Substitutions in a minibinder against a bacterial SnoaL-like domain protein

The starting design was a 64-residue minibinder that laid its second and third helices across the strands of a bacterial SnoaL-like domain-containing protein. All structures and outcomes here came from comparing computed models, and none was measured.

Target sequence: MTESDFKEWLEKYLRPQEQRSADKIKEIFAEDGVYWWGPYGEPRQGVNAIYEHHRNALSHQEDIHYSYEILATTEAYGLARFYLKIKDHNPGAPNRYEGIFMVHLNEENKCTLFEEWYNFTTVDE

Starting binder: EREYTPEEQAVRERLRREFGPDLSPEDEAIGIRFFEALLQSGVSVEEAELAAMRFASRVVEAAR

The two are predicted to dock like this:
Amino acid sequence: MTESDFKEWLEKYLRPQEQRSADKIKEIFAEDGVYWWGPYGEPRQGVNAIYEHHRNALSHQEDIHYSYEILATTEAYGLARFYLKIKDHNPGAPNRYEGIFMVHLNEENKCTLFEEWYNFTTVDE
Amino acid sequence: EREYTPEEQAVRERLRREFGPDLSPEDEAIGIRFFEALLQSGVSVEEAELAAMRFASRVVEAAR
Repeated sequence: MTESDFKEWLEKYLRPQEQRSADKIKEIFAEDGVYWWGPYGEPRQGVNAIYEHHRNALSHQEDIHYSYEILATTEAYGLARFYLKIKDHNPGAPNRYEGIFMVHLNEENKCTLFEEWYNFTTVDE
Repeated sequence: EREYTPEEQAVRERLRREFGPDLSPEDEAIGIRFFEALLQSGVSVEEAELAAMRFASRVVEAAR
């Protein structure tokens, strides 16, 4: 992928989340895509499971703001540092996230493998 | 090109030991960049190293 392809994909992934919408997920993930919600545990397998995961997360989040910096782009994958500011309705939930996305795209620019590693905290607003 | 810190050098040696023939020099350098980025985000050295090994595993598997 090019850096431009990766930036375009990231915008399609992140921008709808500021509007609390998971609708774009089915357009930008491959049907058999794999989504790792952190380095441990079971991944979400397939576009419908990935959609439901994001829809559920967005159901208790609002005032979402994102930024990112591209760290690397190769033929097969891209690596980006991300930052999220979120107001979460769940008691005690973090309101700041910072970490790394690794994103593999196929020839149609749909994600086949997504993995994130992150740290989080809660700051007074 | 800057020199690696002792922690980064340890990650480089572990990446070579565990993935060497299957991990390209470009992917190795990106793995070390990934390790550094996690440290800058406040991830412990131990967790960042494990994440770098997992990164390499994903890249190698995807290249098959």

In the middle of the interface, the binder's F34, L38, A51 and F55 covered a hydrophobic patch formed by the target's Y77, L79, I100, M102 and W117. Around it, binder Q40 hydrogen-bonded to target R81, and binder R54 and R58 made salt bridges with target E115. Each step modified the incumbent, the best design up to that point.

Engineered into the starting design, F55→L loosened predicted binding sharply. The phenylalanine, on helix 3, had rested against target Y77 and M102, whereas leucine reached only M102, and binder R58 lost its own contact with that methionine. In this setting, the smaller side chain probably left the patch underfilled.

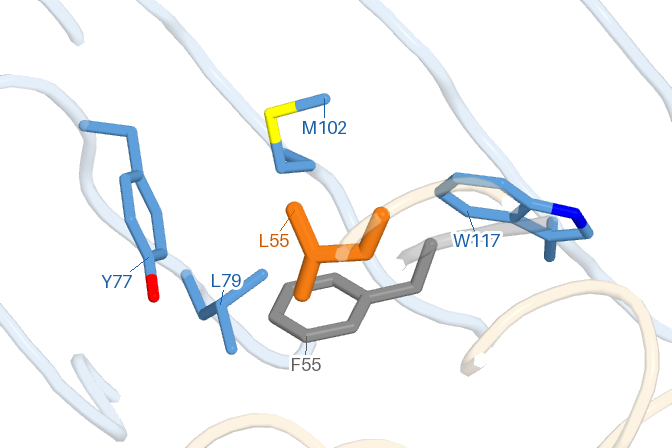
F55→L beside target Y77, L79, M102 and W117, with the old side chain gray, the new one orange and target residues blue. In every panel, a dashed line is a polar contact in that particular model; the discussion ignores those that don't recur across predictions.

According to the model, A37→L greatly decreased binding. This helix 2 alanine had sat against target I100, its backbone hydrogen-bonded to target R81. The variant could not be placed reliably, so crowding by leucine is only a guess.

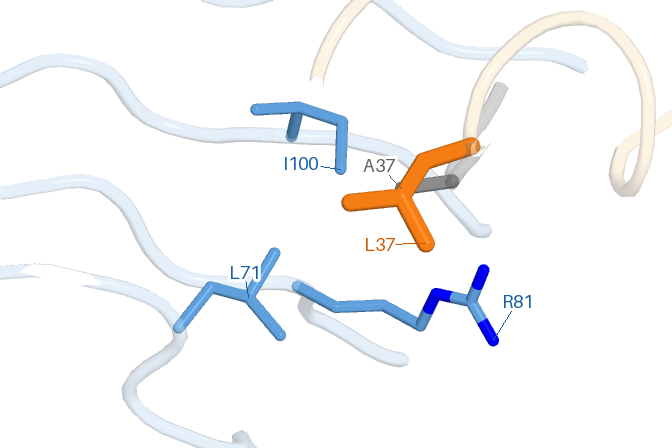
A37→L with target L71, R81 and I100.

The short version for I30→M with V59→W: likely much worse binding. Both original residues had leaned on target Y77, and I30 also met target A72. The replacements may have been too bulky, but there was no trustworthy pose from which to blame either.

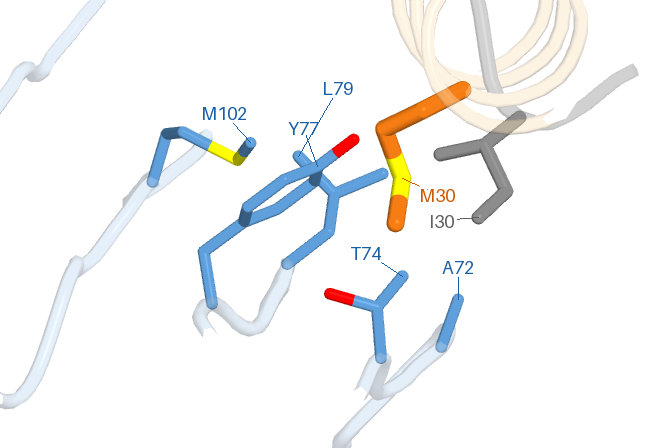
I30→M near target A72, T74, Y77 and L79.

Carrying L39→V and Q40→E, the binder was predicted to bind better, and it became the incumbent. Position 39 had no consistent target contact before or after. At position 40, the hydrogen bond to target R81 became a salt bridge, while binder L38 gained contact with target W117. Charge pairing is a plausible explanation, though the two substitutions were not separated.

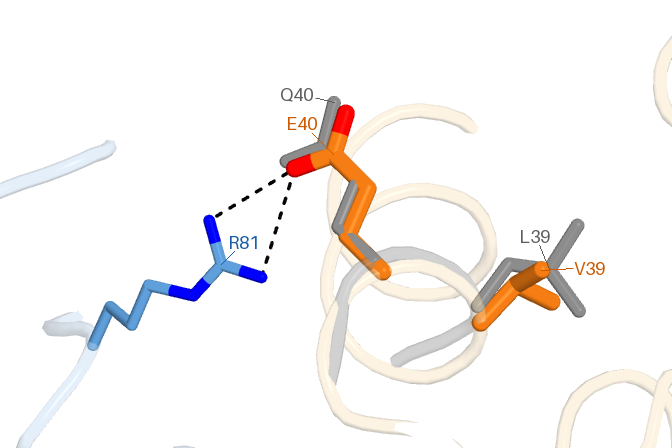
Q40→E and L39→V with target R81.

On the next prediction, V43→L with F55→L would make binding stronger, and both were kept. In the binder's loop, valine had only grazed target N119, while the longer leucine lay against W117, Y118 and N119. Binder L55 held both target Y77 and M102 this time, and binder L50 picked up target W117. Since F55→L alone had hurt, the new loop packing may have supplied the gain, or the changed surroundings may have suited L55 better.

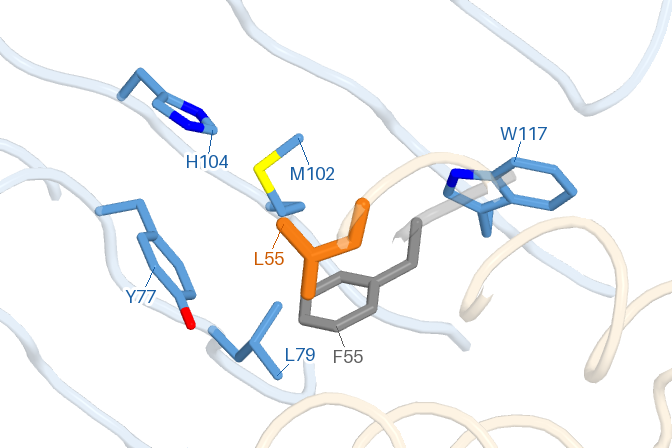
F55→L among target Y77, L79, M102, H104 and W117.

Introduced into that incumbent, I30→L loosened modelled binding considerably. Leucine kept target Y77 and L79 but lost A72, suggesting that isoleucine's branching mattered as well as its hydrophobicity.

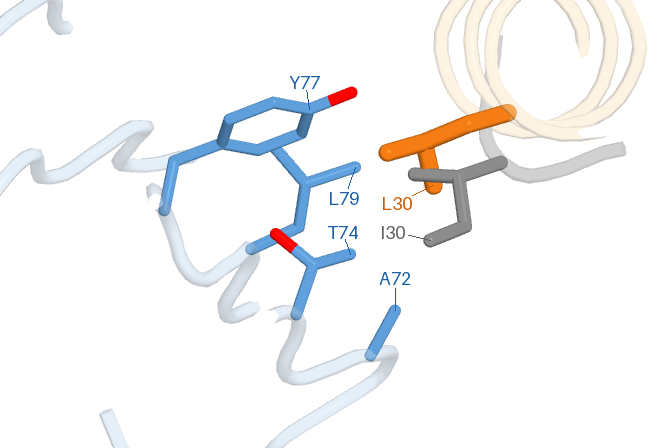
I30→L with target A72, T74, Y77 and L79.

The model had A51→S with R54→K decreasing binding by a wide margin. Both original helix 3 residues had packed against target W117. Serine only brushed it, lysine lay against the target's loop residues P39 and Y40 instead, and binder L50 also let go of the tryptophan. Uncovering that large ring probably contributed.

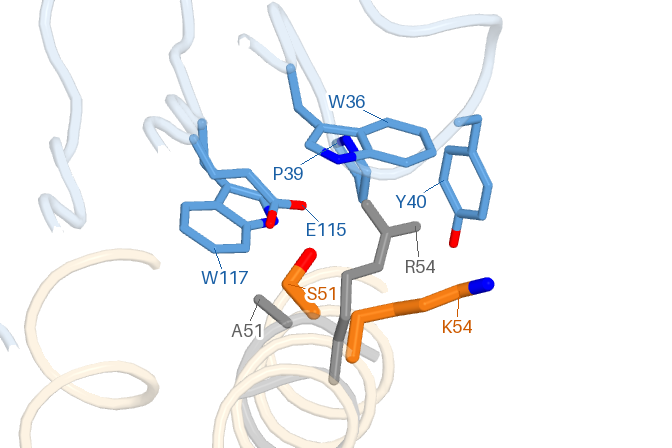
R54→K and A51→S with target W36, P39, Y40, E115 and W117.

In brief, F34→A likely gave better binding, and it was carried forward. Phenylalanine had reached from helix 2 to target L79, I100 and W117, and alanine touched only L79. Although binder A37 also lost contacts, binder L38, L55 and R58 gained target G99, E115 and W36, respectively. Removing the ring may have let the helices settle more comfortably on the sheet.

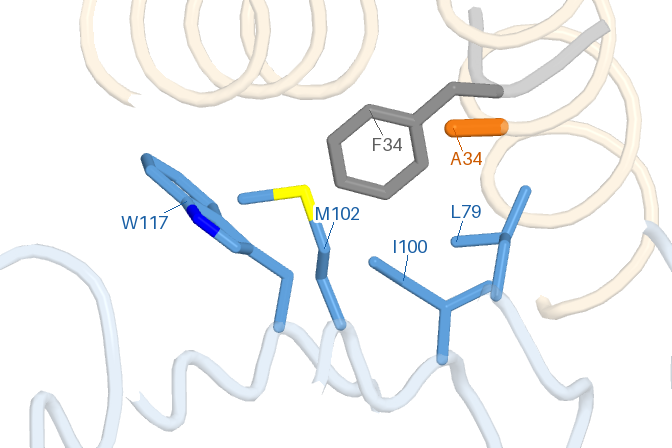
F34→A with target L79, I100, M102 and W117.

With A34→V and R58→K, the binder was expected to bind worse than the incumbent. Valine, like alanine, reached only target L79. Lysine stayed near target E115 but lost the salt bridge and the contact with M102, and binder R54 lost its bridge too. Arginine's longer reach and broad charged tip may matter here, although valine could share the blame.

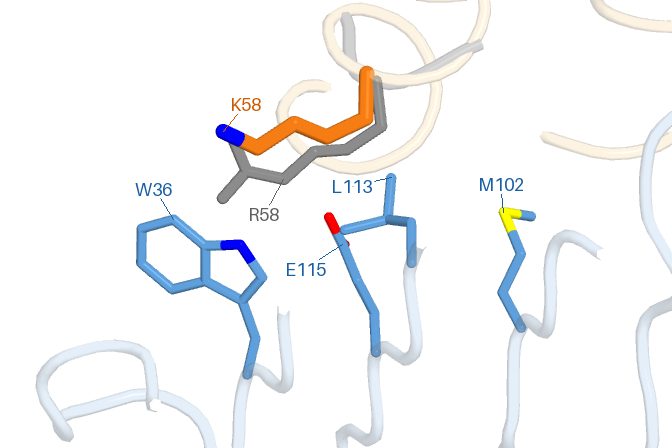
R58→K with target W36, M102, L113 and E115.

As predicted here, E26→Y with L38→S would make binding far weaker. Binder E26 had only skimmed target T73 and T74, whereas L38 had covered target G99, I100 and W117. No dependable pose emerged, so the loss of that central hydrophobic side chain is a suspect and no more.

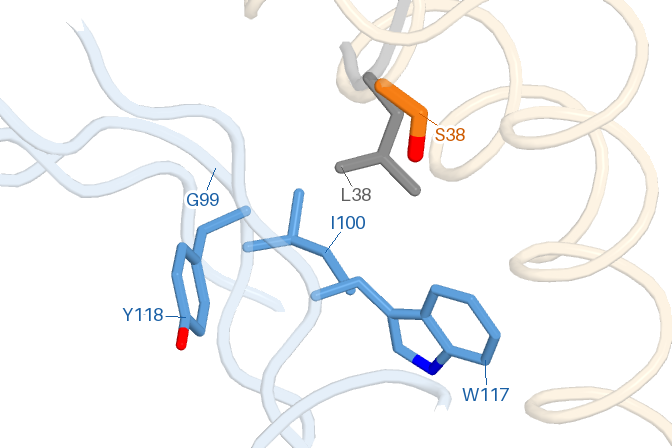
L38→S laid onto the earlier design's pose, with target G99, I100, W117 and Y118.

Built into the incumbent, I30→A with A37→L loosened predicted binding severely. Alanine at 30 scarcely reached target Y77 and L79. Leucine at 37 did fit against target L71, R81 and I100, but binder E40 lost its salt bridge to R81. The added packing apparently could not repay those losses.

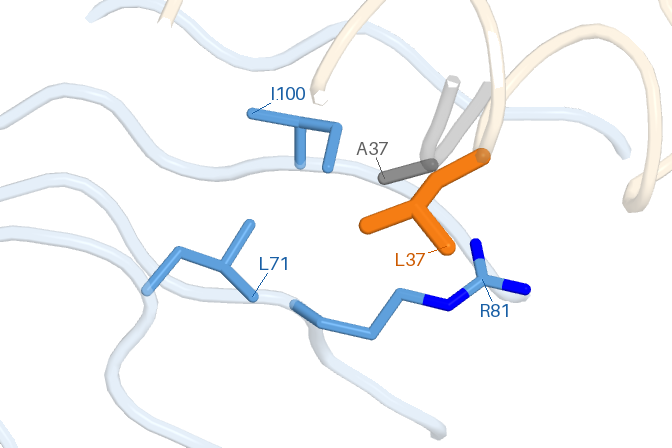
A37→L beside target L71, R81 and I100.

According to the model, the reversions E40→Q and L55→F together decreased binding. Phenylalanine added contact with target W117, while glutamine reduced the salt bridge with target R81 to a hydrogen bond. That fits a useful negative charge at position 40, again without isolating it.

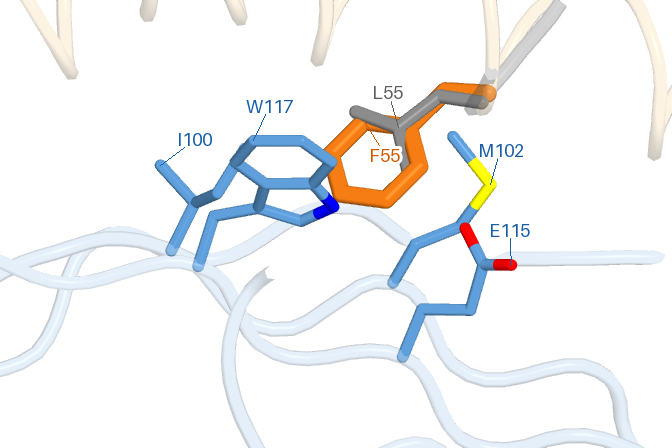
L55→F with target I100, M102, E115 and W117.

The short answer for A34→M with L38→W: likely far worse binding. Methionine traded target L79 for I100 and W117, and tryptophan spread onto target Y118 and N119. Meanwhile, binder S41 lost target E98 and its backbone hydrogen bond with N119, and binder L43 lost target Y118. The larger residues seem to have displaced their neighbors.

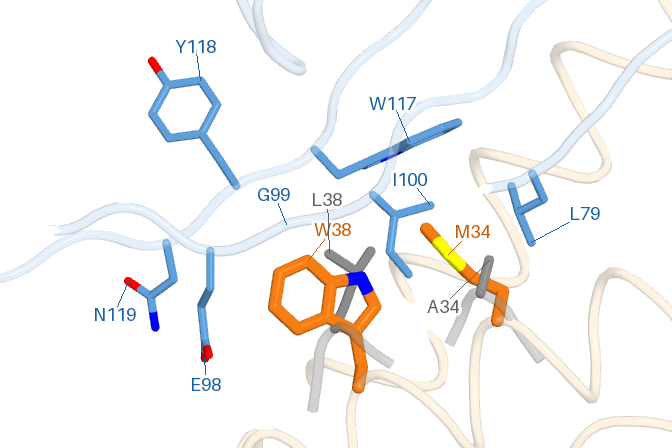
L38→W and A34→M with target L79, I100, W117, Y118 and N119.

Bearing L38→Y and R54→D, the binder was predicted to bind much worse than the incumbent. Its R54 had bridged to target E115, hydrogen-bonded to the backbone of G38 and rested on W117. Aspartate might repel E115, and tyrosine might not fit the leucine's space, but the pose was too uncertain to tell.

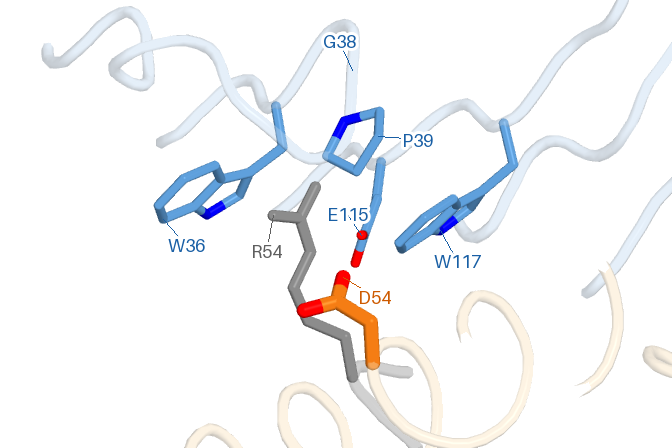
R54→D with target W36, G38, P39, E115 and W117.

By this step's prediction, I30→R would make binding much weaker. Arginine retained target A72 and Y77 but exchanged L79 for the loop residue T74, and binder A34 also lost L79. A long, charged side chain seems poorly suited to this largely nonpolar spot.

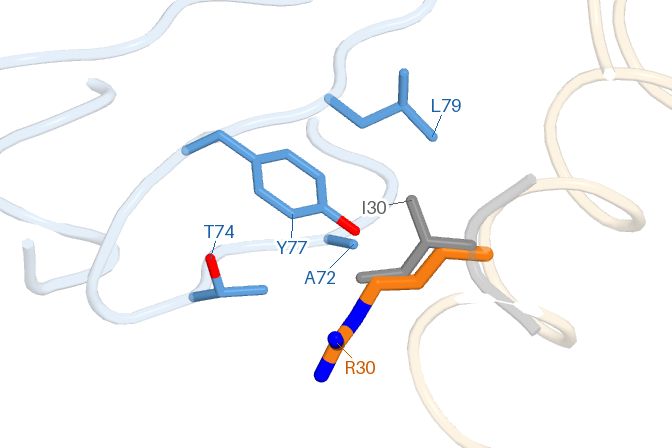
I30→R with target A72, T74, Y77 and L79.

Placed in the incumbent, L38→F greatly loosened computed binding. The ring kept target I100 and W117 but lost G99. Binder I30 and A34 came off target L79, and binder L43 came off target Y118, as though the extra bulk had shifted helix 2.

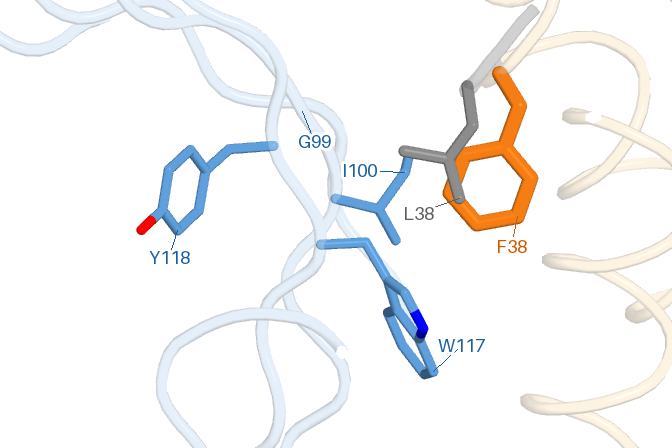
L38→F with target G99, I100, W117 and Y118.

The best design overall therefore carried F34→A, L39→V, Q40→E, V43→L and F55→L. It had a confidently modelled interface and was predicted to bind far better than the start.

Final binder: EREYTPEEQAVRERLRREFGPDLSPEDEAIGIRAFEALVESGLSVEEAELAAMRLASRVVEAAR

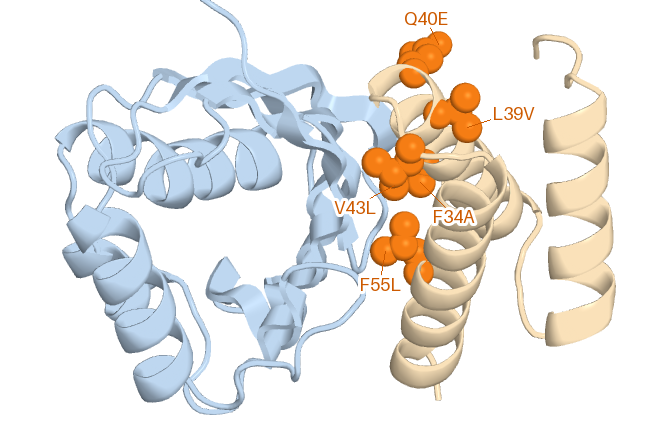
The final complex, with the target pale blue, the binder pale orange and side chains that differ from the start as orange spheres.

Against this target, the predictions favor closely sized aliphatic side chains over the hydrophobic sheet. On the binder, that means isoleucine at 30 against target A72, Y77 and L79, a small alanine at 34, and leucine at 38 over target G99, I100 and W117. With less certainty, since the evidence came from paired substitutions, they favor leucine at 43 reaching target Y118 and N119, and alanine at 51 against target W117. Leucine at 55 depended on its surroundings.

At the rim, the predictions favor complementary charges, with binder E40 facing target R81 and binder R54 and R58 facing target E115. They argue against reshaping or charging position 30, putting leucine at 37 or an aromatic ring at 38, and accepting extra contacts that cost the binder its salt bridges or neighboring packing.